The target was the PerC family transcriptional regulator from Escherichia coli.

Target sequence: MIEDSKAFELEARGFYRRAAARWADVIMLVNSDEEREQAVKRRSACIRKVKGVTINRKTGKLQKFTGSHQSCTF

Starting nanobody, numbered sequentially along the chain: QVQLVESGGGSAQPGGSLRLSCAVSGSISSIIYAGWFRQAPGKQRELVARINGGGTLTNYADSVKGRFTISRDNGWNTVYLQSNSLKPEDSAVYYCNVLADQDDDIDAEDYWGQGTQVTVSS

Structure prediction before any mutation:
């Protein structure tokens, strides 16, 4: 599993935009394609939390995240 | 869709310079990195240079450090590779690569150009 303590801390605190930016830097730094792919996926998940969307796994299409995250931040 | 078109290849003398350009077009929401790879006949494709979306990090192959510089314009319309002090071993097809999100996709994907030939002769 890809590890980056700063990115994990940012995720745990809910700072998903900052966490996504950190994962993007990790993508540039890792030595293996496996680690790169894992970091890419972690970044994408953080971006989806920022934007409030999810992915329909069958179609690959974006689907609005209807959870209460937006209401919690106001 | 995303399209990458390389230009600026051609012939150079040893010690010469070429500036490669990669025109980036299509529906892109963000760029994670852009880069240049090269492949000589009978060899595997290898990384030459990579720059992140913010322009704050670069990574170069050891064989080109100090001679090649990757850059991009502010709008990400074009990614450049300034190739100085060219050597015969730099002869290869150079491919532009972008790892980017599209507006309607969930995961970033790699996009590749068709390549441009660089030939360095004595």
């Amino acid at each position: 599993m890809i590890e980056d303590s700063k990115a994990f801390e940012l995720e745990a605190r809910g700072f998903y935009r900052r966490a996504a930016a950190r994962w993007a830097d990790v993508i540039m730094l890792v030595n293996s394609d496996e680690e790169r792919e894992q970091a890419v996926k972690r970044r994408s998940a953080c971006i989806r939390k920022v934007k409030g969307v999810t992915i329909n796994r069958k179609t690959g299409k974006l689907q609005k995240f209807t959870g209460s995250h937006q209401s919690c931040t106001f | 869709q995303v399209q990458l078109v390389e230009s600026g290849g051609g012939s150079a003398q040893p010690g010469g310079s070429l500036r490669l350009s990669c025109a980036v077009s299509g529906s892109i929401s963000s760029i994670i990195y852009a880069g240049w790879f090269r492949q000589a006949p009978g060899k595997q494709r290898e990384l030459v240079a990579r720059i992140n979306g913010g322009g704050t990090l670069t990574n170069y192959a050891d064989s080109v450090k100090g001679r090649f510089t990757i850059s991009r314009d502010n709008g990400w319309n074009t990614v450049y590779l300034q190739s100085n002090s060219l050597k015969p071993e730099d002869s290869a097809v150079y491919y532009c690569n972008v790892l980017a999100d599209q507006d309607d996709d969930i995961d970033a994907e790699d996009y590749w150009g068709q390549g441009t030939q660089v030939t360095v002769s004595s």

All structures and binding outcomes here were predicted by computation, and none was measured.

## Variant 1: CDR1 and CDR2

Y33->P + N59->L left predicted binding about the same. The binder's Y33 had packed against target I27 and M28 and hydrogen-bonded to R36, whereas proline kept only M28. Leucine turned a glancing contact at position 59 into packing on target M28 and L29, and binder L99 settled against I27. These nonpolar gains may have offset the losses. Neither substitution was kept.

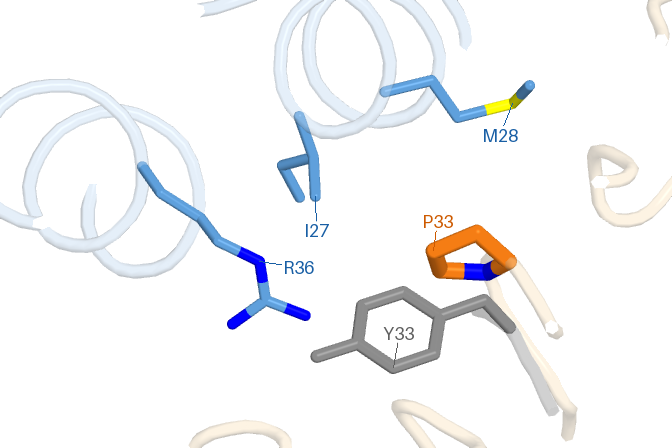
Y33->P beside target I27, M28 and R36, with the old side chain gray, the new one orange and target residues blue. Each close-up shows one of several predicted models, with close polar atoms joined by dashes; the description keeps to bonds found in a majority of the models.

## Variant 2: CDR3

D103->E was expected neither to help nor to hurt. Neither side chain made steady contact with the target, so lengthening the acid probably had little to act on. D103 stayed.

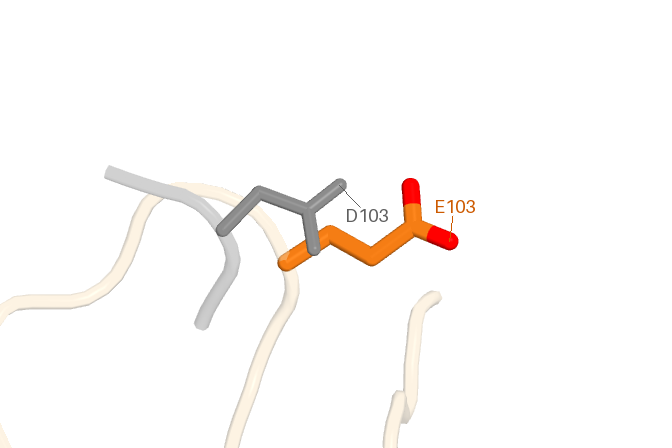
D103->E, with no target residue close enough to be drawn.

## Variant 3: CDR2

R50->I + N52->I was predicted to impair binding and was dropped. Both original residues had packed on target M28, and the variant could not be placed reliably on the target. Isoleucine might seem a natural partner for methionine, but its branched shape may have fitted poorly at one or both positions.

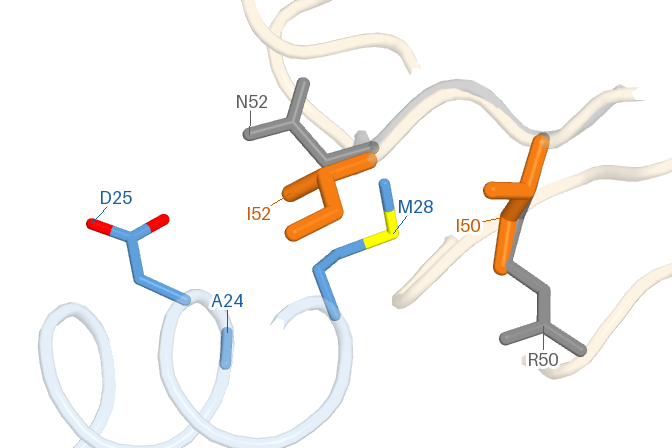
R50->I + N52->I laid onto the parent's pose, with target A24, D25 and M28.

## Variant 4: CDR3

With D104->S, predicted binding was essentially unchanged. Aspartate had only grazed target L62, and serine merely brushed K61 and L62. The charge seemed to contribute little in this parent sequence, which was retained.

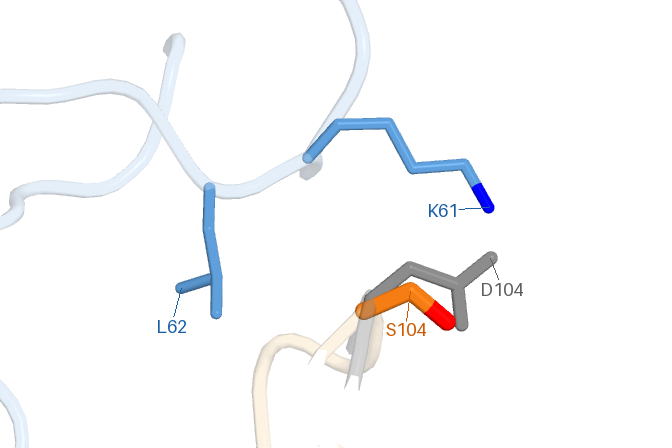
D104->S near target K61 and L62.

## Variant 5: CDR3

A108->M made no appreciable difference to predicted binding. Alanine had scarcely reached target V40 and S44, while the longer methionine packed on I27, V40 and R43. Binder I106 gained packing on target S44 and K51, but binder I32 lost its contact with R43. The extra packing brought no net benefit, and A108 stayed.

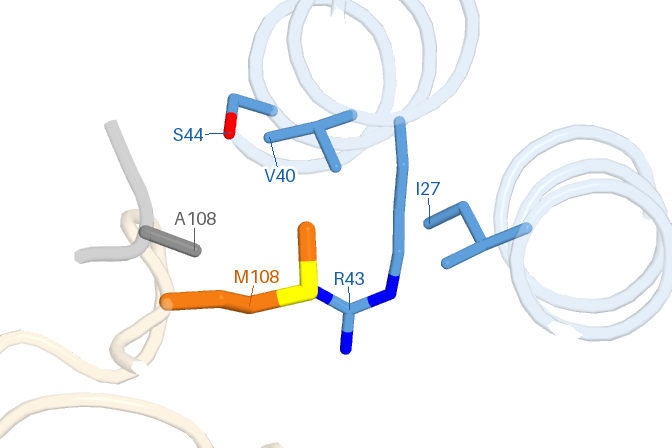
A108->M with target I27, V40, R43 and S44.

## Variant 6: CDR3

L99->F + D105->F was about as good a predicted binder as the parent sequence. Phenylalanine at 99 packed on target I27, R36 and V40, which leucine had only skimmed. Position 105 stayed peripheral, trading a faint contact with target L62 for one with K51, and binder I106 gained packing on target I47. The pair was not adopted.

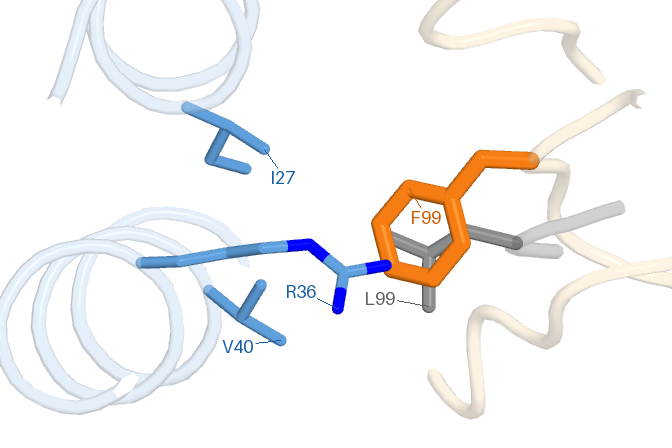
L99->F with target I27, R36 and V40.

## Variant 7: CDR1

Y33->F was expected to hurt, and tyrosine was retained. The substitution removed the hydroxyl that could hydrogen-bond to target R36, and no dependable binding pose emerged. That bond was an incomplete explanation, however, because proline had also lost it without a penalty when paired with N59->L.

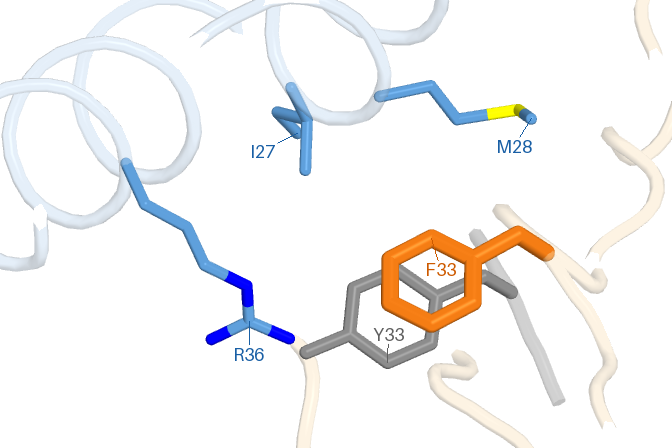
Y33->F with target I27, M28 and R36.

## Variant 8: CDR1

I31->L was predicted to improve binding and entered the parent sequence. Neither residue touched the target consistently, so the contacts did not explain the gain. An indirect effect on the shape of CDR1, which carried the contacting I32 and Y33, was one possibility.

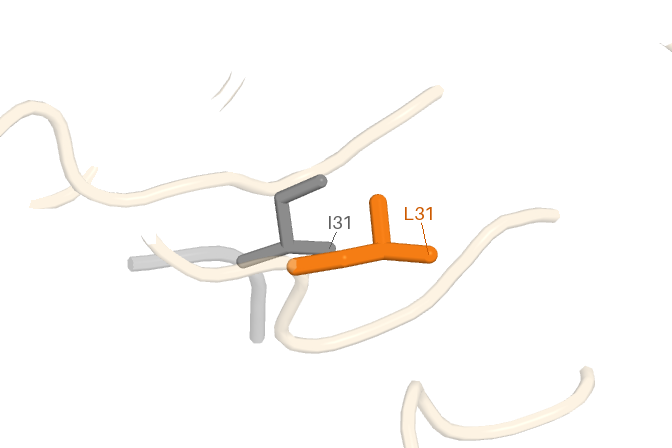
I31->L, with no target residue near enough to be shown.

## Variant 9: CDR2 and CDR3

L57->Y + D104->E gave a poorer predicted binder and was set aside. Binder L57 had packed on target D25 and M28, while D104 had no stable partner. The variant's placement was too uncertain to interpret new contacts, and this comparison could not separate the two substitutions.

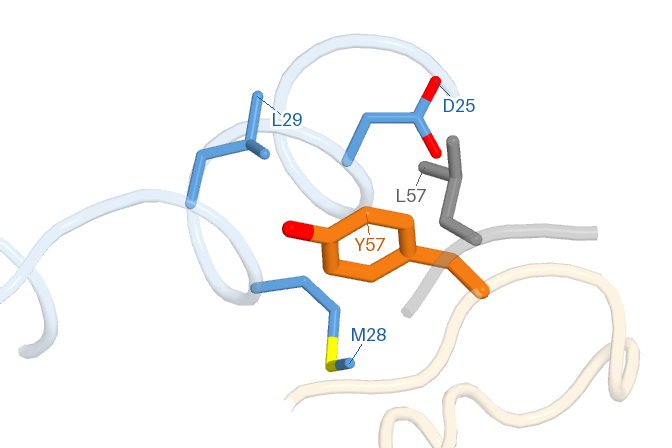
L57->Y with target D25, M28 and L29.

## Variant 10: CDR3

L99->F + D101->N was expected to help, and both substitutions were carried forward. F99 packed on target V40, which leucine had only grazed, and N101 replaced the salt bridge to target R43 with a hydrogen bond. Elsewhere, binder S30 gained a hydrogen bond to R43, N52 gained one to target D25, and I32 packed on target A24. Binder N59 lost its hydrogen bond to the M28 backbone, and D110 lost its salt bridge to target R36.

Neutral hydrogen bonds thus appeared sufficient at R43. L99->F had brought no gain in variant 6, but its companion and parent differed there, so neither substitution could take sole credit.

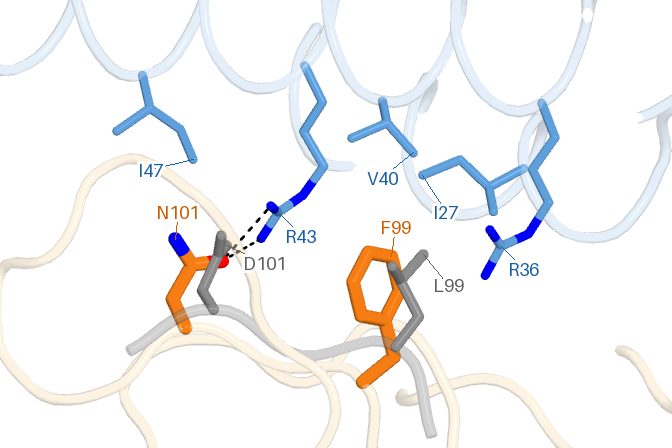
L99->F + D101->N with target I27, R36, V40, R43 and I47.

## Variant 11: CDR2 and CDR3

L57->Y + D105->E had no clear effect on predicted binding. Leucine had packed on target D25, M28 and L29, and tyrosine kept D25 and L29. Position 105 lacked a steady contact with either acid. The parent sequence stood.

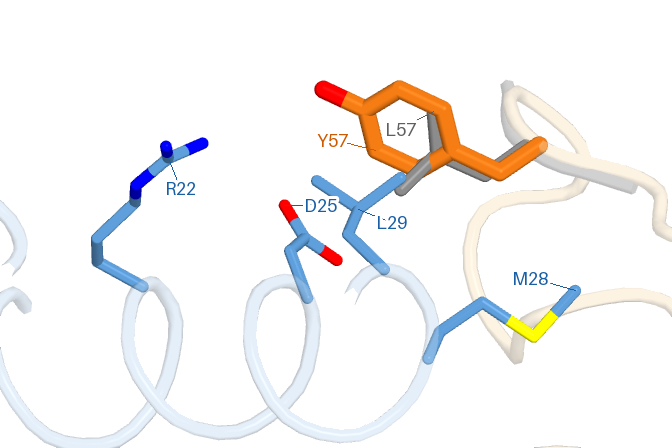
L57->Y with target R22, D25, M28 and L29.

## Variant 12: CDR2 and CDR3

R50->L + N101->L was predicted to impair binding severely. Binder R50 had sat near the like-charged target R36, so leucine might have relieved repulsion, but leucine at 101 could not maintain the hydrogen bond to target R43. The modelled complex became unreliable, and the pair was rejected. Either substitution could have been responsible, although both variants that replaced R50 with an aliphatic residue fared badly.

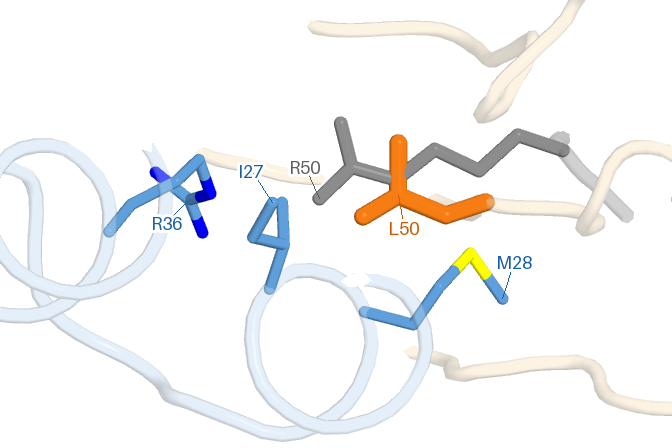
R50->L with target I27, M28 and R36.

## Variant 13: CDR3

D104->Y + I106->G produced a much poorer predicted binder and was discarded. In this parent sequence, D104 held target K51 through a salt bridge and a backbone hydrogen bond, while I106 packed on target S44, I47, R48, K51 and L62. Tyrosine removed the charge, and glycine removed the packing side chain and probably loosened the loop. Either could explain why no convincing pose remained.

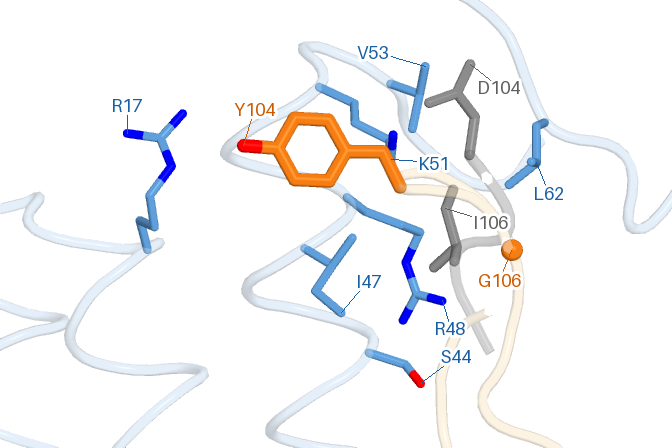
D104->Y + I106->G laid onto the parent's pose, with target R17, S44, I47, R48, K51, V53 and L62.

## Variant 14: CDR3

D105->W + D107->Y was expected to hurt badly. Tryptophan found new packing on target K61, but tyrosine reduced D107's hydrogen bond with target S44 to a light touch. Binder D104 also lost its backbone hydrogen bond to target K51, and I106 lost packing on S44 and K51. The large rings may have displaced the loop, and neither was kept.

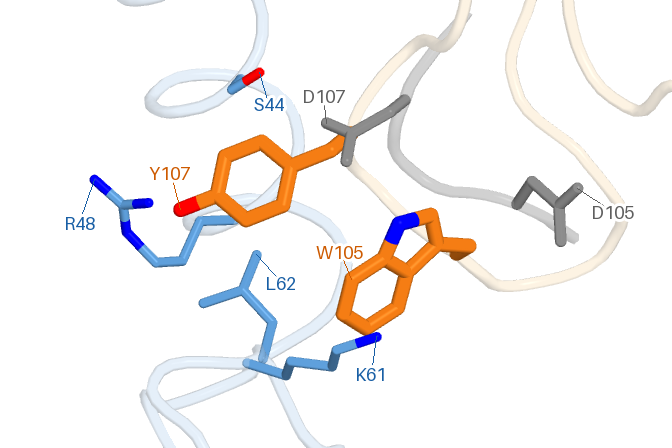
D105->W + D107->Y with target S44, R48, K61 and L62.

## Variant 15: CDR2

L57->Y alone left predicted binding about level with the parent sequence, and it was not adopted. Tyrosine again packed on target D25 and L29 while giving up M28. This tolerance cast suspicion on D104->E or the combination in variant 9, though that parent was different.

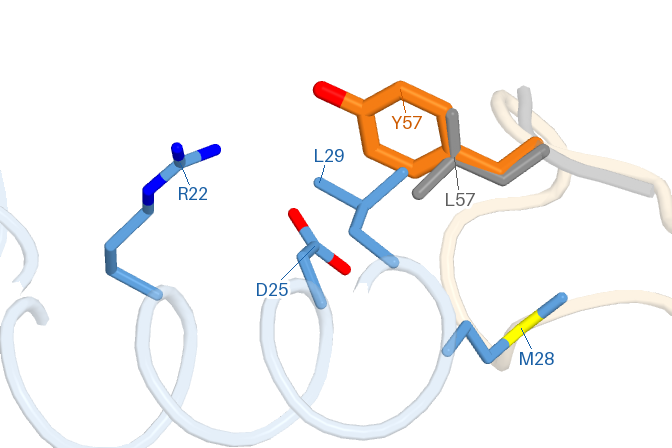
L57->Y beside target R22, D25, M28 and L29.

## Variant 16: CDR3

For D105->E + D107->W, the prediction was a large impairment of binding, so the parent sequence stayed. E105 made no steady contact. W107 packed on target S44 and I55 in place of the hydrogen bond to S44. Binder L57 lost target M28, and D104 again lost its backbone hydrogen bond to K51. Since D105->E had been tolerated in variant 11, the bulky residue at 107 was the likelier cause.

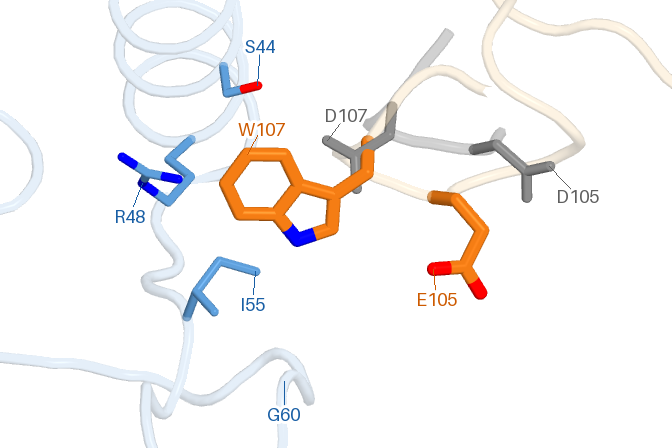
D105->E + D107->W with target S44, R48, I55 and G60.

## Variant 17: CDR2 and CDR3

L57->Y + D110->N was a better predicted binder, and both substitutions were kept. This time tyrosine retained all of leucine's packing on target D25, M28 and L29, and binder N59 regained its hydrogen bond to the M28 backbone. Position 110 had no steady contact before or after. Because L57->Y alone had been neutral on the same parent, the gain pointed to D110->N, by itself or together with tyrosine, probably acting indirectly.

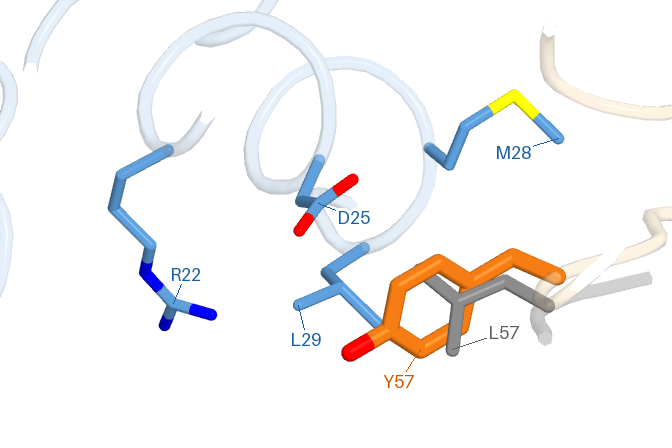
L57->Y shown with target R22, D25, M28 and L29.

## The resulting design

Variant 17 was the best overall, carrying I31->L + L57->Y + L99->F + D101->N + D110->N. It was a far better predicted binder than the starting nanobody, although its modelled interface was only moderately certain.

Final sequence: QVQLVESGGGSAQPGGSLRLSCAVSGSISSLIYAGWFRQAPGKQRELVARINGGGTYTNYADSVKGRFTISRDNGWNTVYLQSNSLKPEDSAVYYCNVFANQDDDIDAENYWGQGTQVTVSS

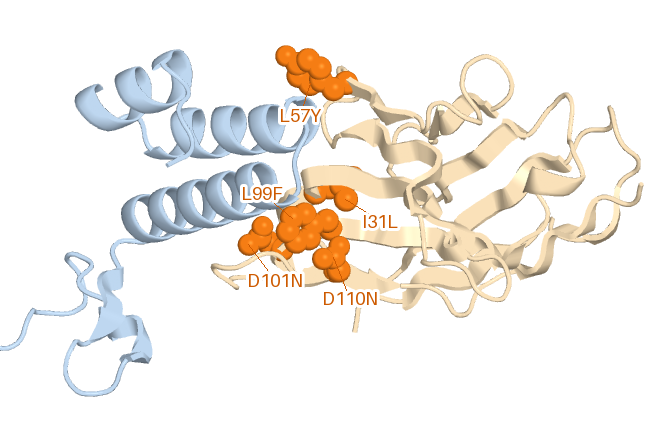
The whole final complex, with the target pale blue, the binder pale orange and side chains that differ from the start as orange spheres.

## What the predictions favored

The predictions favored close packing around target I27, M28 and L29. Binder I32 and Y33 covered I27, while Y33, R50, N52 and Y57 surrounded M28 and N59 hydrogen-bonded to its backbone. Position 57 accepted leucine or tyrosine against target D25 and L29, and F99 supplied a nonpolar contact with target V40.

Further along the target, the favored pattern combined small polar groups with one hydrophobic anchor. Binder S30 and N101 hydrogen-bonded to target R43, D107 hydrogen-bonded to target S44, and D104 paired with target K51. The aliphatic I106 lay against target S44, I47, R48 and K51. Despite the many basic residues on this face, two of the three improvements included replacing an aspartate with asparagine.

The predictions argued against Y33->F and against large aromatics at 107. They also disfavored aliphatic replacements of R50 together with N52 or N101, and the joint loss of D104 and I106, though those positions were not isolated in these variants. Added packing alone did not ensure a gain. Positions 31 and 110 appeared to matter without steadily touching the target, with leucine favored at the first and asparagine, alongside Y57, at the second.